# Substitutions in a minibinder against a bacterial DUF1844 domain-containing protein

The target is a DUF1844 domain-containing protein from bacteria.

Target sequence: MEAPEKASQEEPREKKTAASAGLPEISFSAFVISLSTQALMHLGEIANPLSGKVETDIPVAKQLIDIIGVLREKTRGNLDSGEEKLMDDVLFDLRMRYVEAVKKK

Starting binder: GILKKIVKVLAKQYGGKFSKYNGALLLSIVRAMIKKDPKKAKKYKKLEKMLEKIIKKAKKGPKAVKKDMKEFEEELIKALD

Computed backbone of the complex, before any changes:
Amino acid sequence: MEAPEKASQEEPREKKTAASAGLPEISFSAFVISLSTQALMHLGEIANPLSGKVETDIPVAKQLIDIIGVLREKTRGNLDSGEEKLMDDVLFDLRMRYVEAVKKK
Amino acid sequence: GILKKIVKVLAKQYGGKFSKYNGALLLSIVRAMIKKDPKKAKKYKKLEKMLEKIIKKAKKGPKAVKKDMKEFEEELIKALD
């Protein structure tokens, strides 16, 4: 029952129609963007899209920023130039915002 | 800054698969950009209005707004320059 219809699904029409069950391809950059977005929500910089409200939680924001920092170190030497720039820019920006948020307390 | 990077990436990803959550997130980011950069607020407010219309139109389904999201992405890139 492994007819050609199952075997043909992987190669020919992978992204455009039938294989597009609506799930986007996950990339490292998309993963980093997701973490960064969560950190910004907890820094109070953007509203939570589900509630529509700003839900600041500085300790959680710091934890997320630290996770991105661990990812930066664990991926060293394994990123393309665009990914490398994204990680460096994201960490710099988020860390600056964290410092500002802590100072305002 | 990071808001510009995030919104650019997300707008490109969401253009093919719009959802209520994705629209609300983009809108939240654009609103944060307006607050952070008053000099460009007029351009960003245009983006905000486009997203509000897209979110309302998307109640007809994600395919109904595919063209509108492409226009949003184009306007976003112009506003970020």
């Amino acid at each position: 029952m492994e007819a050609p219809e199952k075997a043909s699904q992987e190669e020919p029409r992978e992204k455009k129609t039938a294989a597009s069950a609506g799930l986007p391809e996950i990339s490292f950059s998309a993963f980093v963007i997701s973490l960064s977005t969560q950190a910004l929500m907890h820094l109070g910089e953007i509203a939570n899209p589900l509630s529509g409200k700003v839900e600041t939680d500085i300790p959680v924001a710091k934890q997320l920023i630290d996770i991105i920092g661990v990812l930066r170190e664990k991926t060293r030497g394994n990123l393309d130039s665009g990914e490398e720039k994204l990680m460096d820019d994201v960490l710099f920006d988020l860390r600056m915002r964290y410092v500002e948020a802590v100072k305002k307390k | 800054g990071i808001l510009k990077k995030i919104v650019k990436v997300l707008a490109k990803q969401y253009g093919g698969k719009f959802s209520k959550y994705n629209g609300a997130l983009l809108l939240s980011i654009v609103r944060a950009m307006i607050k952070k950069d008053p000099k460009k607020a007029k351009k960003y407010k245009k983006l905000e209005k486009m997203l509000e219309k897209i979110i309302k139109k998307a109640k007809k389904g994600p395919k109904a707004v595919k063209k509108d999201m492409k226009e949003f992405e184009e306007e976003l890139i112009k506003a970020l320059d």

All structures and binding outcomes here are computed predictions, not measurements.

## L10Y/S28N/K36R

In the starting binder, L10 on helix 1 rests against target I33. On helix 2, S28 touches target A47, and K36 forms a salt bridge with target E45 near the target's positively charged R97.

The predicted effect on binding is favorable, and this mutant becomes the parent sequence, on which further substitutions are made. Y10 keeps the I33 contact and adds packing and a hydrogen bond to target T37. N28 hydrogen-bonds to the backbone of A47, while R36 lies against R97 and pairs with both E45 and E100 of the target. The added polar contacts probably help, though no single substitution can take the credit.

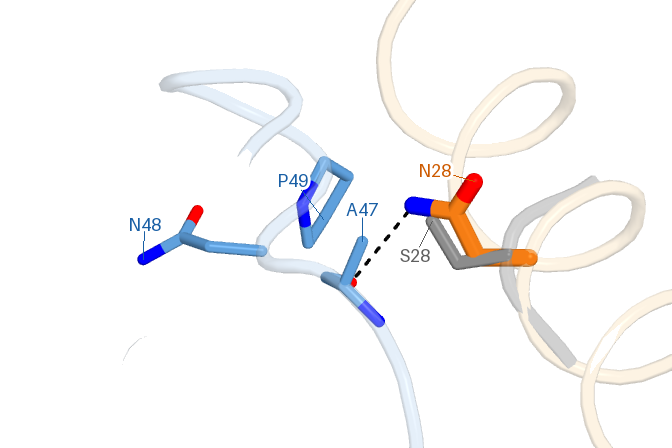
S28N beside target A47, N48 and P49, with the old side chain gray, the new one orange and target residues blue. Here and below, any dashes link polar atoms that lie close in one sampled model; only those that persist from model to model count as bonds in the text.

## I6K/A32D

Binder I6 sits against target I33 and S36, while A32, on helix 2, only grazes target E45 and I46.

The computed verdict is strongly detrimental, and the parent sequence stays. The mutant has no reliably modelled placement on the target. Lysine may put a charge into a nonpolar contact, and aspartate may repel target E45.

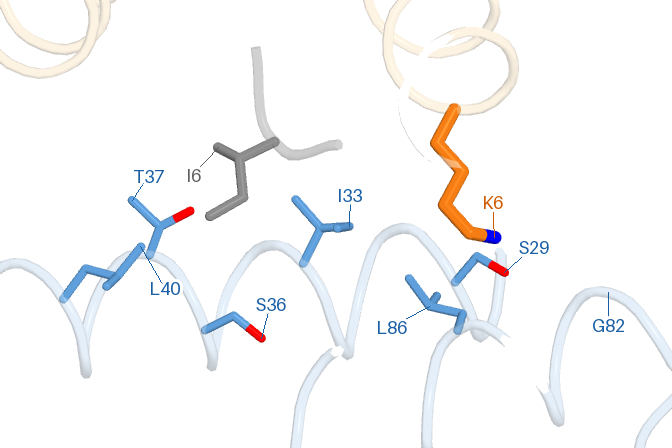
I6K laid onto the parent sequence's pose, near target I33, S36, L40 and L86.

## V9H

Binder V9, on helix 1, contacts target I33.

Introduced into the parent sequence, V9H produces a predicted gain in binding and is kept. H9 retains I33 and also reaches target A30, although binder I2 loses a contact with target S36. The ring probably covers more of this target helix than the short valine can.

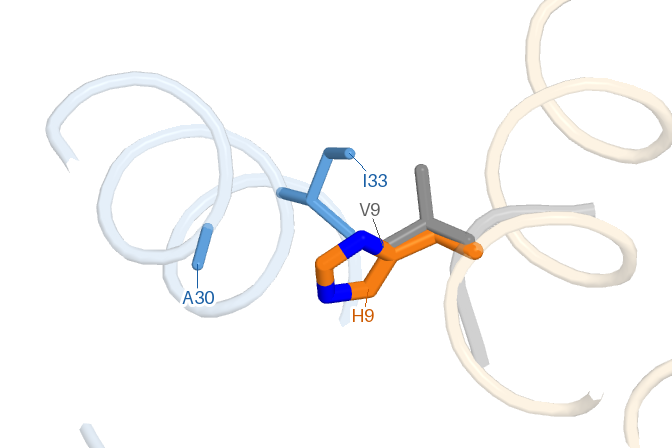
V9H next to target A30 and I33.

## L3H/Y10F/A24L

Binder L3 touches target I46, Y10 meets target I33 and hydrogen-bonds to T37, and A24 lies against target P49.

Against the parent sequence, this mutant loses heavily on predicted affinity and is dropped. Its bound arrangement is too uncertain to show new contacts. Phenylalanine lacks tyrosine's hydrogen-bonding hydroxyl, but added polarity at position 3 or crowding at position 24 could matter just as much.

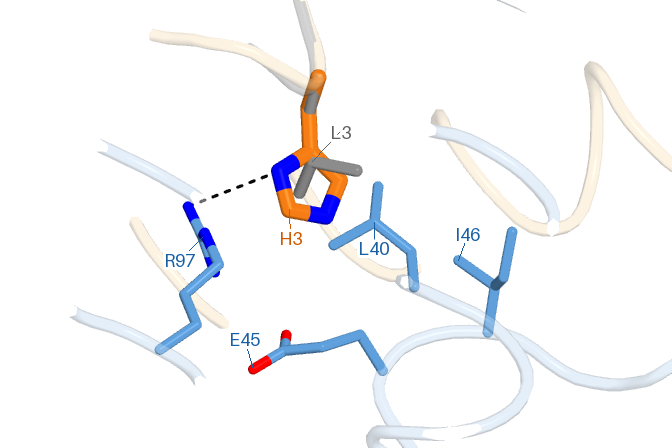
L3H among target L40, E45, I46 and R97.

## I2W/H9R/Y10Q

Binder I2 nestles among target L40, V90, D93 and L94, with a backbone hydrogen bond to D93. H9 covers target A30 and I33, and Y10 spans target I33 and T37.

In modelled binding, these substitutions make the binder far inferior to the parent sequence, which is retained. No dependable complex emerges. Tryptophan may be too large for the isoleucine's site, and replacing two rings with flexible polar chains may loosen the packing around target I33.

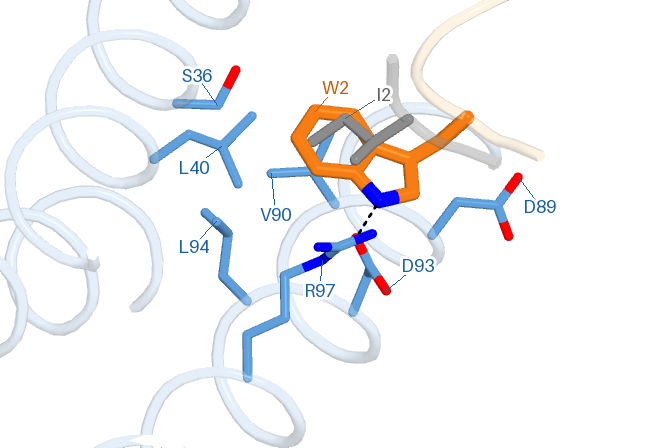
I2W surrounded by target L40, V90, D93, L94 and R97.

## K5I

Binder K5, on helix 1, lies against target D89 and forms a salt bridge with it.

K5I is predicted to be favorable for binding and joins the parent sequence. I5 contacts target I33 and L86 instead, and binder I2 exchanges target L94 for R97. Covering these nonpolar side chains is likely worth more than the salt bridge, whose charges can also be satisfied by water.

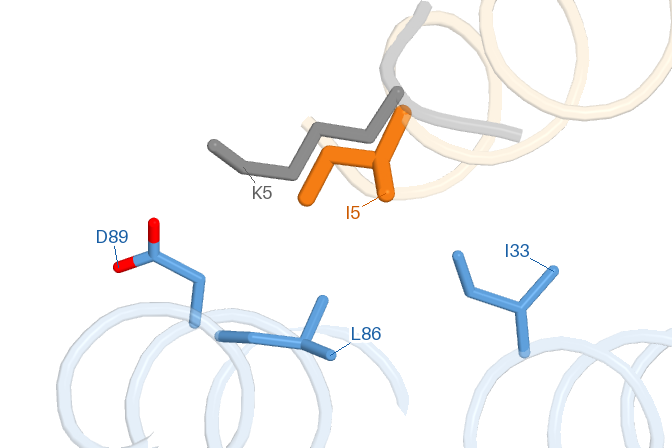
K5I with target I33, L86 and D89.

## L3I

In the current parent sequence, binder L3 leans on target R97.

The computed verdict on L3I is detrimental, so leucine stays. I3 still touches R97 and binder I29 gains contact with target I46, but binder R36 loses its salt bridge to target E100. Moving the side-chain branch closer to the backbone may disturb this neighboring cluster of charges.

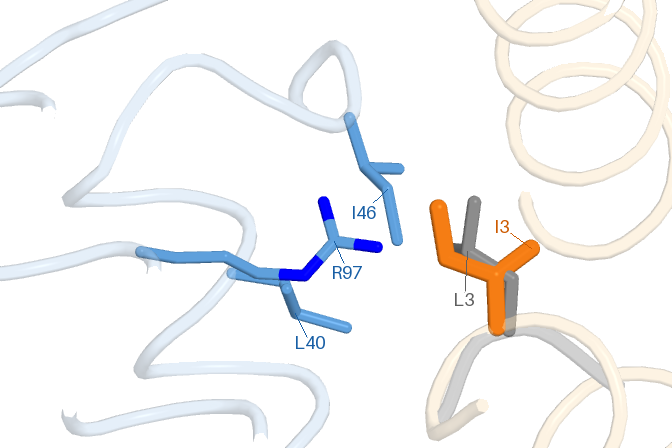
L3I near target L40, I46 and R97.

## L25E/R36Y

On helix 2, binder L25 lies against target T37 and P49. R36 pairs with target E45 and E100 alongside R97.

Together the substitutions produce a large loss in predicted binding, and neither is kept. E25 touches only P49, and Y36 merely rests on E45. The loss plausibly reflects both the missing salt bridges and a carboxylate in a site suited to leucine.

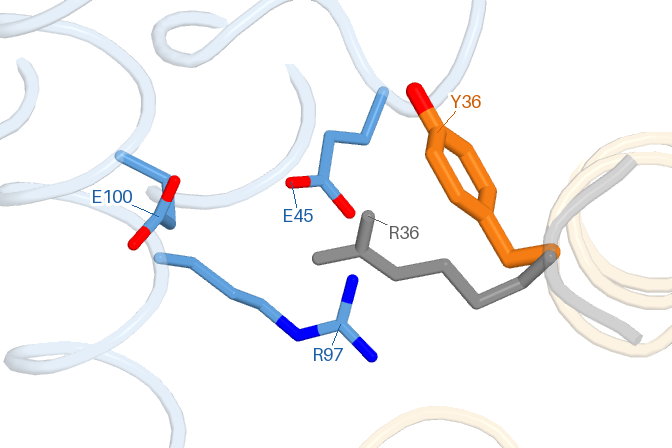
R36Y beside target E45, R97 and E100.

## N28Y

Binder N28 touches target A47 and hydrogen-bonds to its backbone.

The N28Y mutant roughly ties with the parent sequence on predicted affinity, and asparagine is retained. Y28 gives up the hydrogen bond but spreads over target A47, N48, P49 and G52. Broader packing on this loop seems to compensate, so the hydrogen bond appears replaceable.

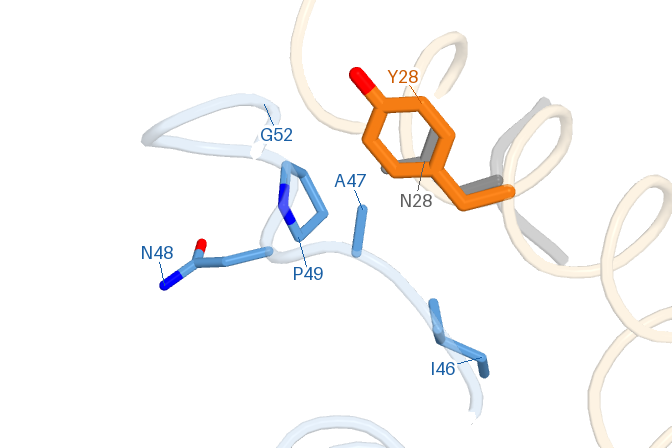
N28Y at the target loop containing A47, N48, P49 and G52.

## G16F/L25Y/N28Q

Binder G16, on helix 1, has no persistent target contact. L25 meets target T37 and P49, and N28 bonds to the backbone of target A47.

This combination is expected to leave the binder far inferior to the parent sequence and is set aside. F16 reaches target G22, L23 and P24, Y25 adds target M41, and Q28 touches A47 and P49 without the hydrogen bond. Binder Y21 loses target P49. Larger side chains may unsettle the fit of helix 2 against the loop, even as they add contacts.

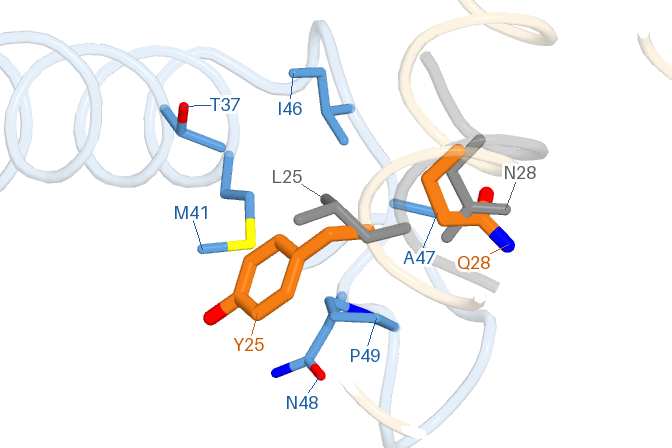
L25Y and N28Q near target T37, M41, A47 and P49.

## L3V/N28Q

Binder L3 contacts target R97, and N28 makes its hydrogen bond to target A47.

The predicted effect is strongly unfavorable, leaving the parent sequence unchanged. V3 only brushes target L40 and R97, and Q28 again touches target A47 and P49 without the bond, although binder I29 gains target I46. Valine is probably too short, and glutamine may forfeit the bond without tyrosine's compensating surface. Their shares of the loss cannot be separated.

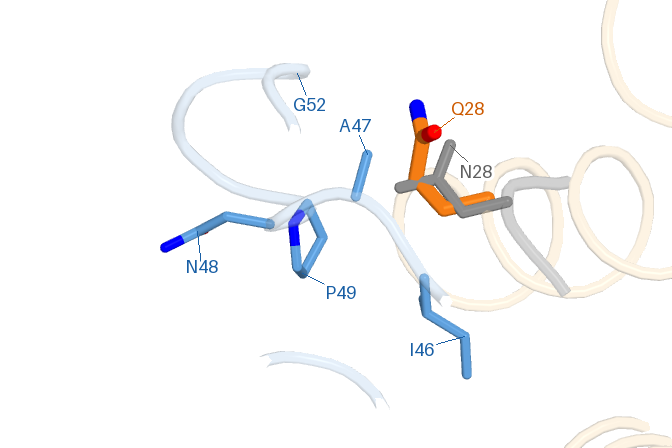
N28Q alongside target I46, A47, N48 and P49.

## I5K/R36K

Both substitutions restore starting residues. Binder I5 covers target I33 and L86, and R36 bridges target E45 and E100.

The modelled verdict is severely detrimental, so I5 and R36 remain. K5 regains its salt bridge with target D89 but leaves the nonpolar patch. K36 pairs with neither glutamate, yet stays near target R97. Preserving the charge is apparently insufficient here, perhaps because arginine's broad guanidinium group spans the two acids better.

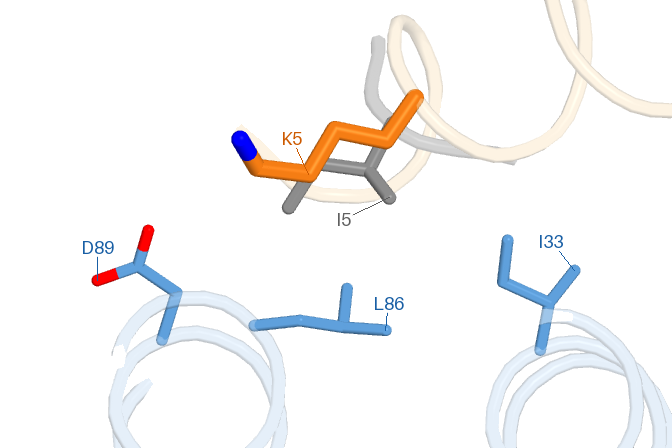
I5K with target I33, L86 and D89.

## I29H

Binder I29, on helix 2, makes only glancing contact with target I46 in the parent sequence.

I29H produces a large predicted loss in binding and is discarded. H29 contacts target T37 and I46, while binder I5 loses target I33 and binder I2 gains target L94. A polar ring may be costly to bury here, or it may shift helix 1.

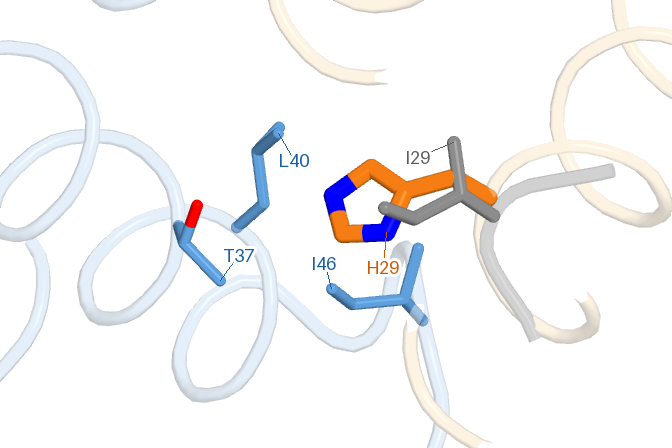
I29H among target T37, L40 and I46.

## G16A/K17S

On helix 1, binder G16 has no lasting target contact, and K17 just skims target G22.

Against the parent sequence, this mutant wins on predicted affinity, and both substitutions are carried forward. Neither A16 nor S17 holds a contact with the target, so contacts do not explain the gain. Alanine may stabilize the helix relative to glycine, but that change is not tested alone.

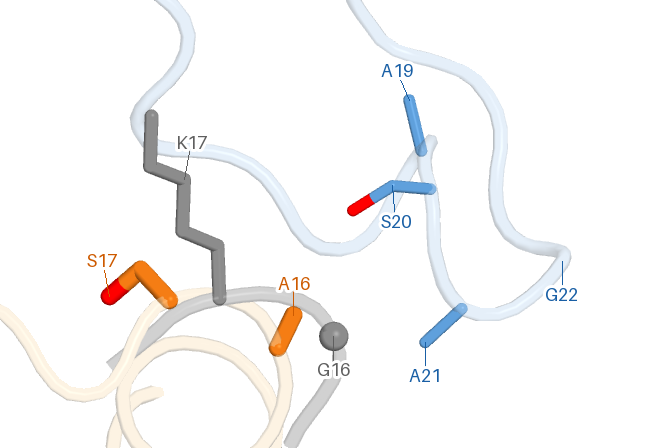
G16A and K17S with target A19, S20, A21 and G22.

## Y10M/L25V/R36I

Binder Y10 engages target I33 and T37, L25 touches target T37 and P49, and R36 pairs with target E45 and E100.

In computed binding, the mutant is far inferior to the parent sequence and is not adopted. It cannot be placed on the target with confidence. Methionine lacks the hydroxyl, valine has less reach and isoleucine cannot form salt bridges, so several anchors probably weaken together.

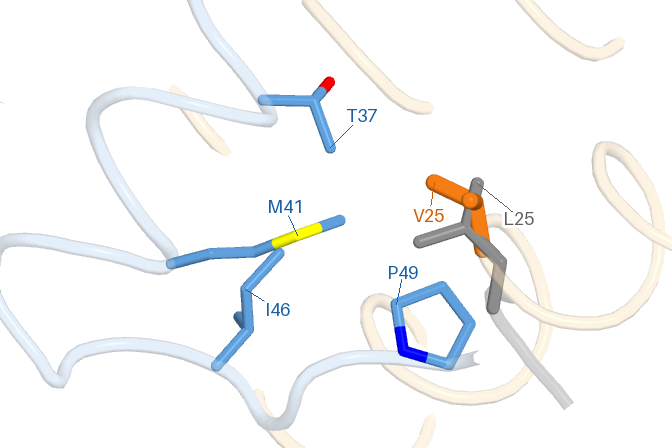
L25V near target T37, M41, I46 and P49.

## L25D

Here binder L25, which rests on target T37 and P49, changes alone.

The prediction is strongly unfavorable, and leucine is retained. D25 keeps only P49. Binder Y21 and A24 both lose that proline, and N28 loses its hydrogen bond to target A47. A short, charged side chain seems to loosen the whole contact with the loop, suggesting that leucine supports its neighbors.

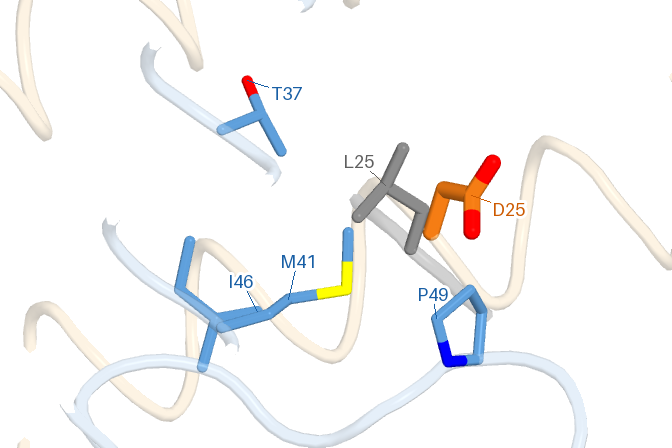
L25D with target T37, M41, I46 and P49.

## Q13F

Binder Q13, on helix 1, makes no sustained contact with the target.

The computed verdict on Q13F is strongly detrimental, and glutamine stays. F13 gains a contact with target P24, which does not account for the loss.

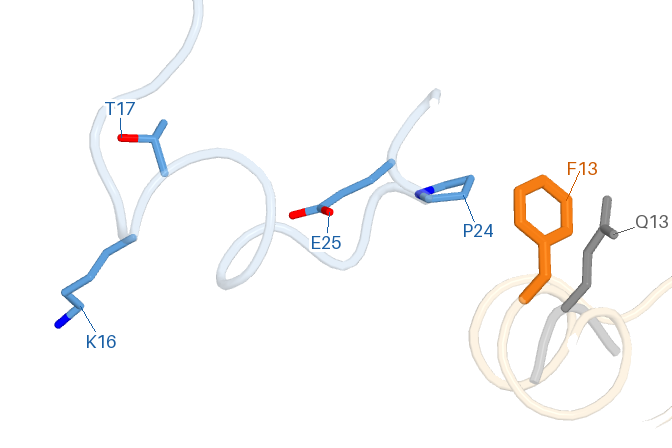
Q13F with target K16, T17, P24 and E25.

## Y10N/K12F/L25W

Binder Y10 touches target I33 and hydrogen-bonds to T37. K12 has no regular target partner, and L25 meets target T37 and P49.

Introduced into the parent sequence, these substitutions produce a large loss in predicted binding and are rejected. N10 scarcely reaches T37, F12 touches target P24, and W25 adds target M41 and I46. Binder L3 loses target R97. The new contacts probably cannot offset the loss of tyrosine, and tryptophan may itself be too bulky.

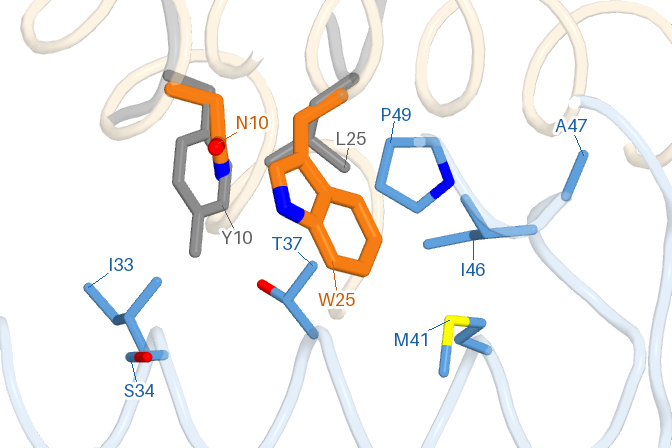
L25W and Y10N among target I33, T37, M41, I46 and P49.

## The final design and what the target wants

The best design is K5I/V9H/L10Y/G16A/K17S/S28N/K36R. It is predicted to bind far better than the starting binder, and its interface is modelled with confidence.

Final binder: GILKIIVKHYAKQYGASFSKYNGALLLNIVRAMIKRDPKKAKKYKKLEKMLEKIIKKAKKGPKAVKKDMKEFEEELIKALD

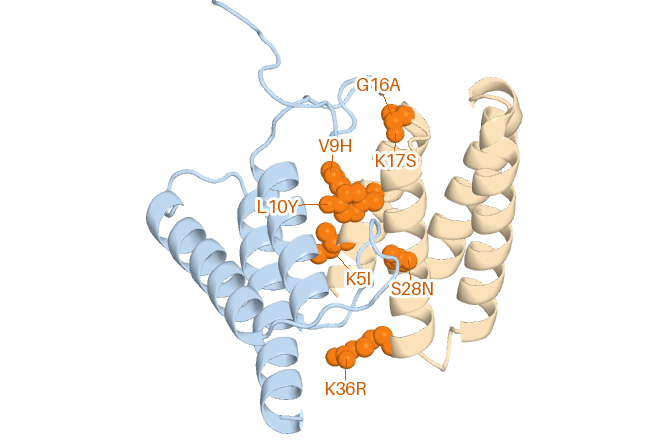
The whole final complex, with the target pale blue, the binder pale orange and side chains that differ from the start as orange spheres.

On binder helix 1, the predictions favor a largely nonpolar face. I2 fits among target S36, L40, V90, D93 and R97, and position 3 prefers leucine to isoleucine beside target I46 and R97. Binder I5, I6, H9 and Y10 gather around target I33. The clearest evidence, from single substitutions, supports an aliphatic side chain at 5 that reaches target L86 and a histidine at 9 that reaches target A30. Tyrosine at 10, hydrogen-bonded to target T37, is supported only by combined changes, as is the A16/S17 pair outside the interface.

On helix 2, the predictions favor Y21, A24 and L25 around target P49, with medium-sized aliphatic side chains at 25 and at 29, next to target I46. Position 28 accepts either asparagine bonded to the backbone of target A47 or tyrosine lying across the loop. At 36, arginine appears best suited to joining target E45 and E100, although it is never changed alone.

The predictions argue against aspartate at binder position 25, histidine at 29 and phenylalanine at 13. With less certainty, since these come in combinations, they also disfavor added bulk at 2, a charge at 6, aromatic rings at 25 and glutamine at 28. Extra contact alone is a poor guide: every mutant that puts a phenylalanine against target P24 is predicted to bind far worse.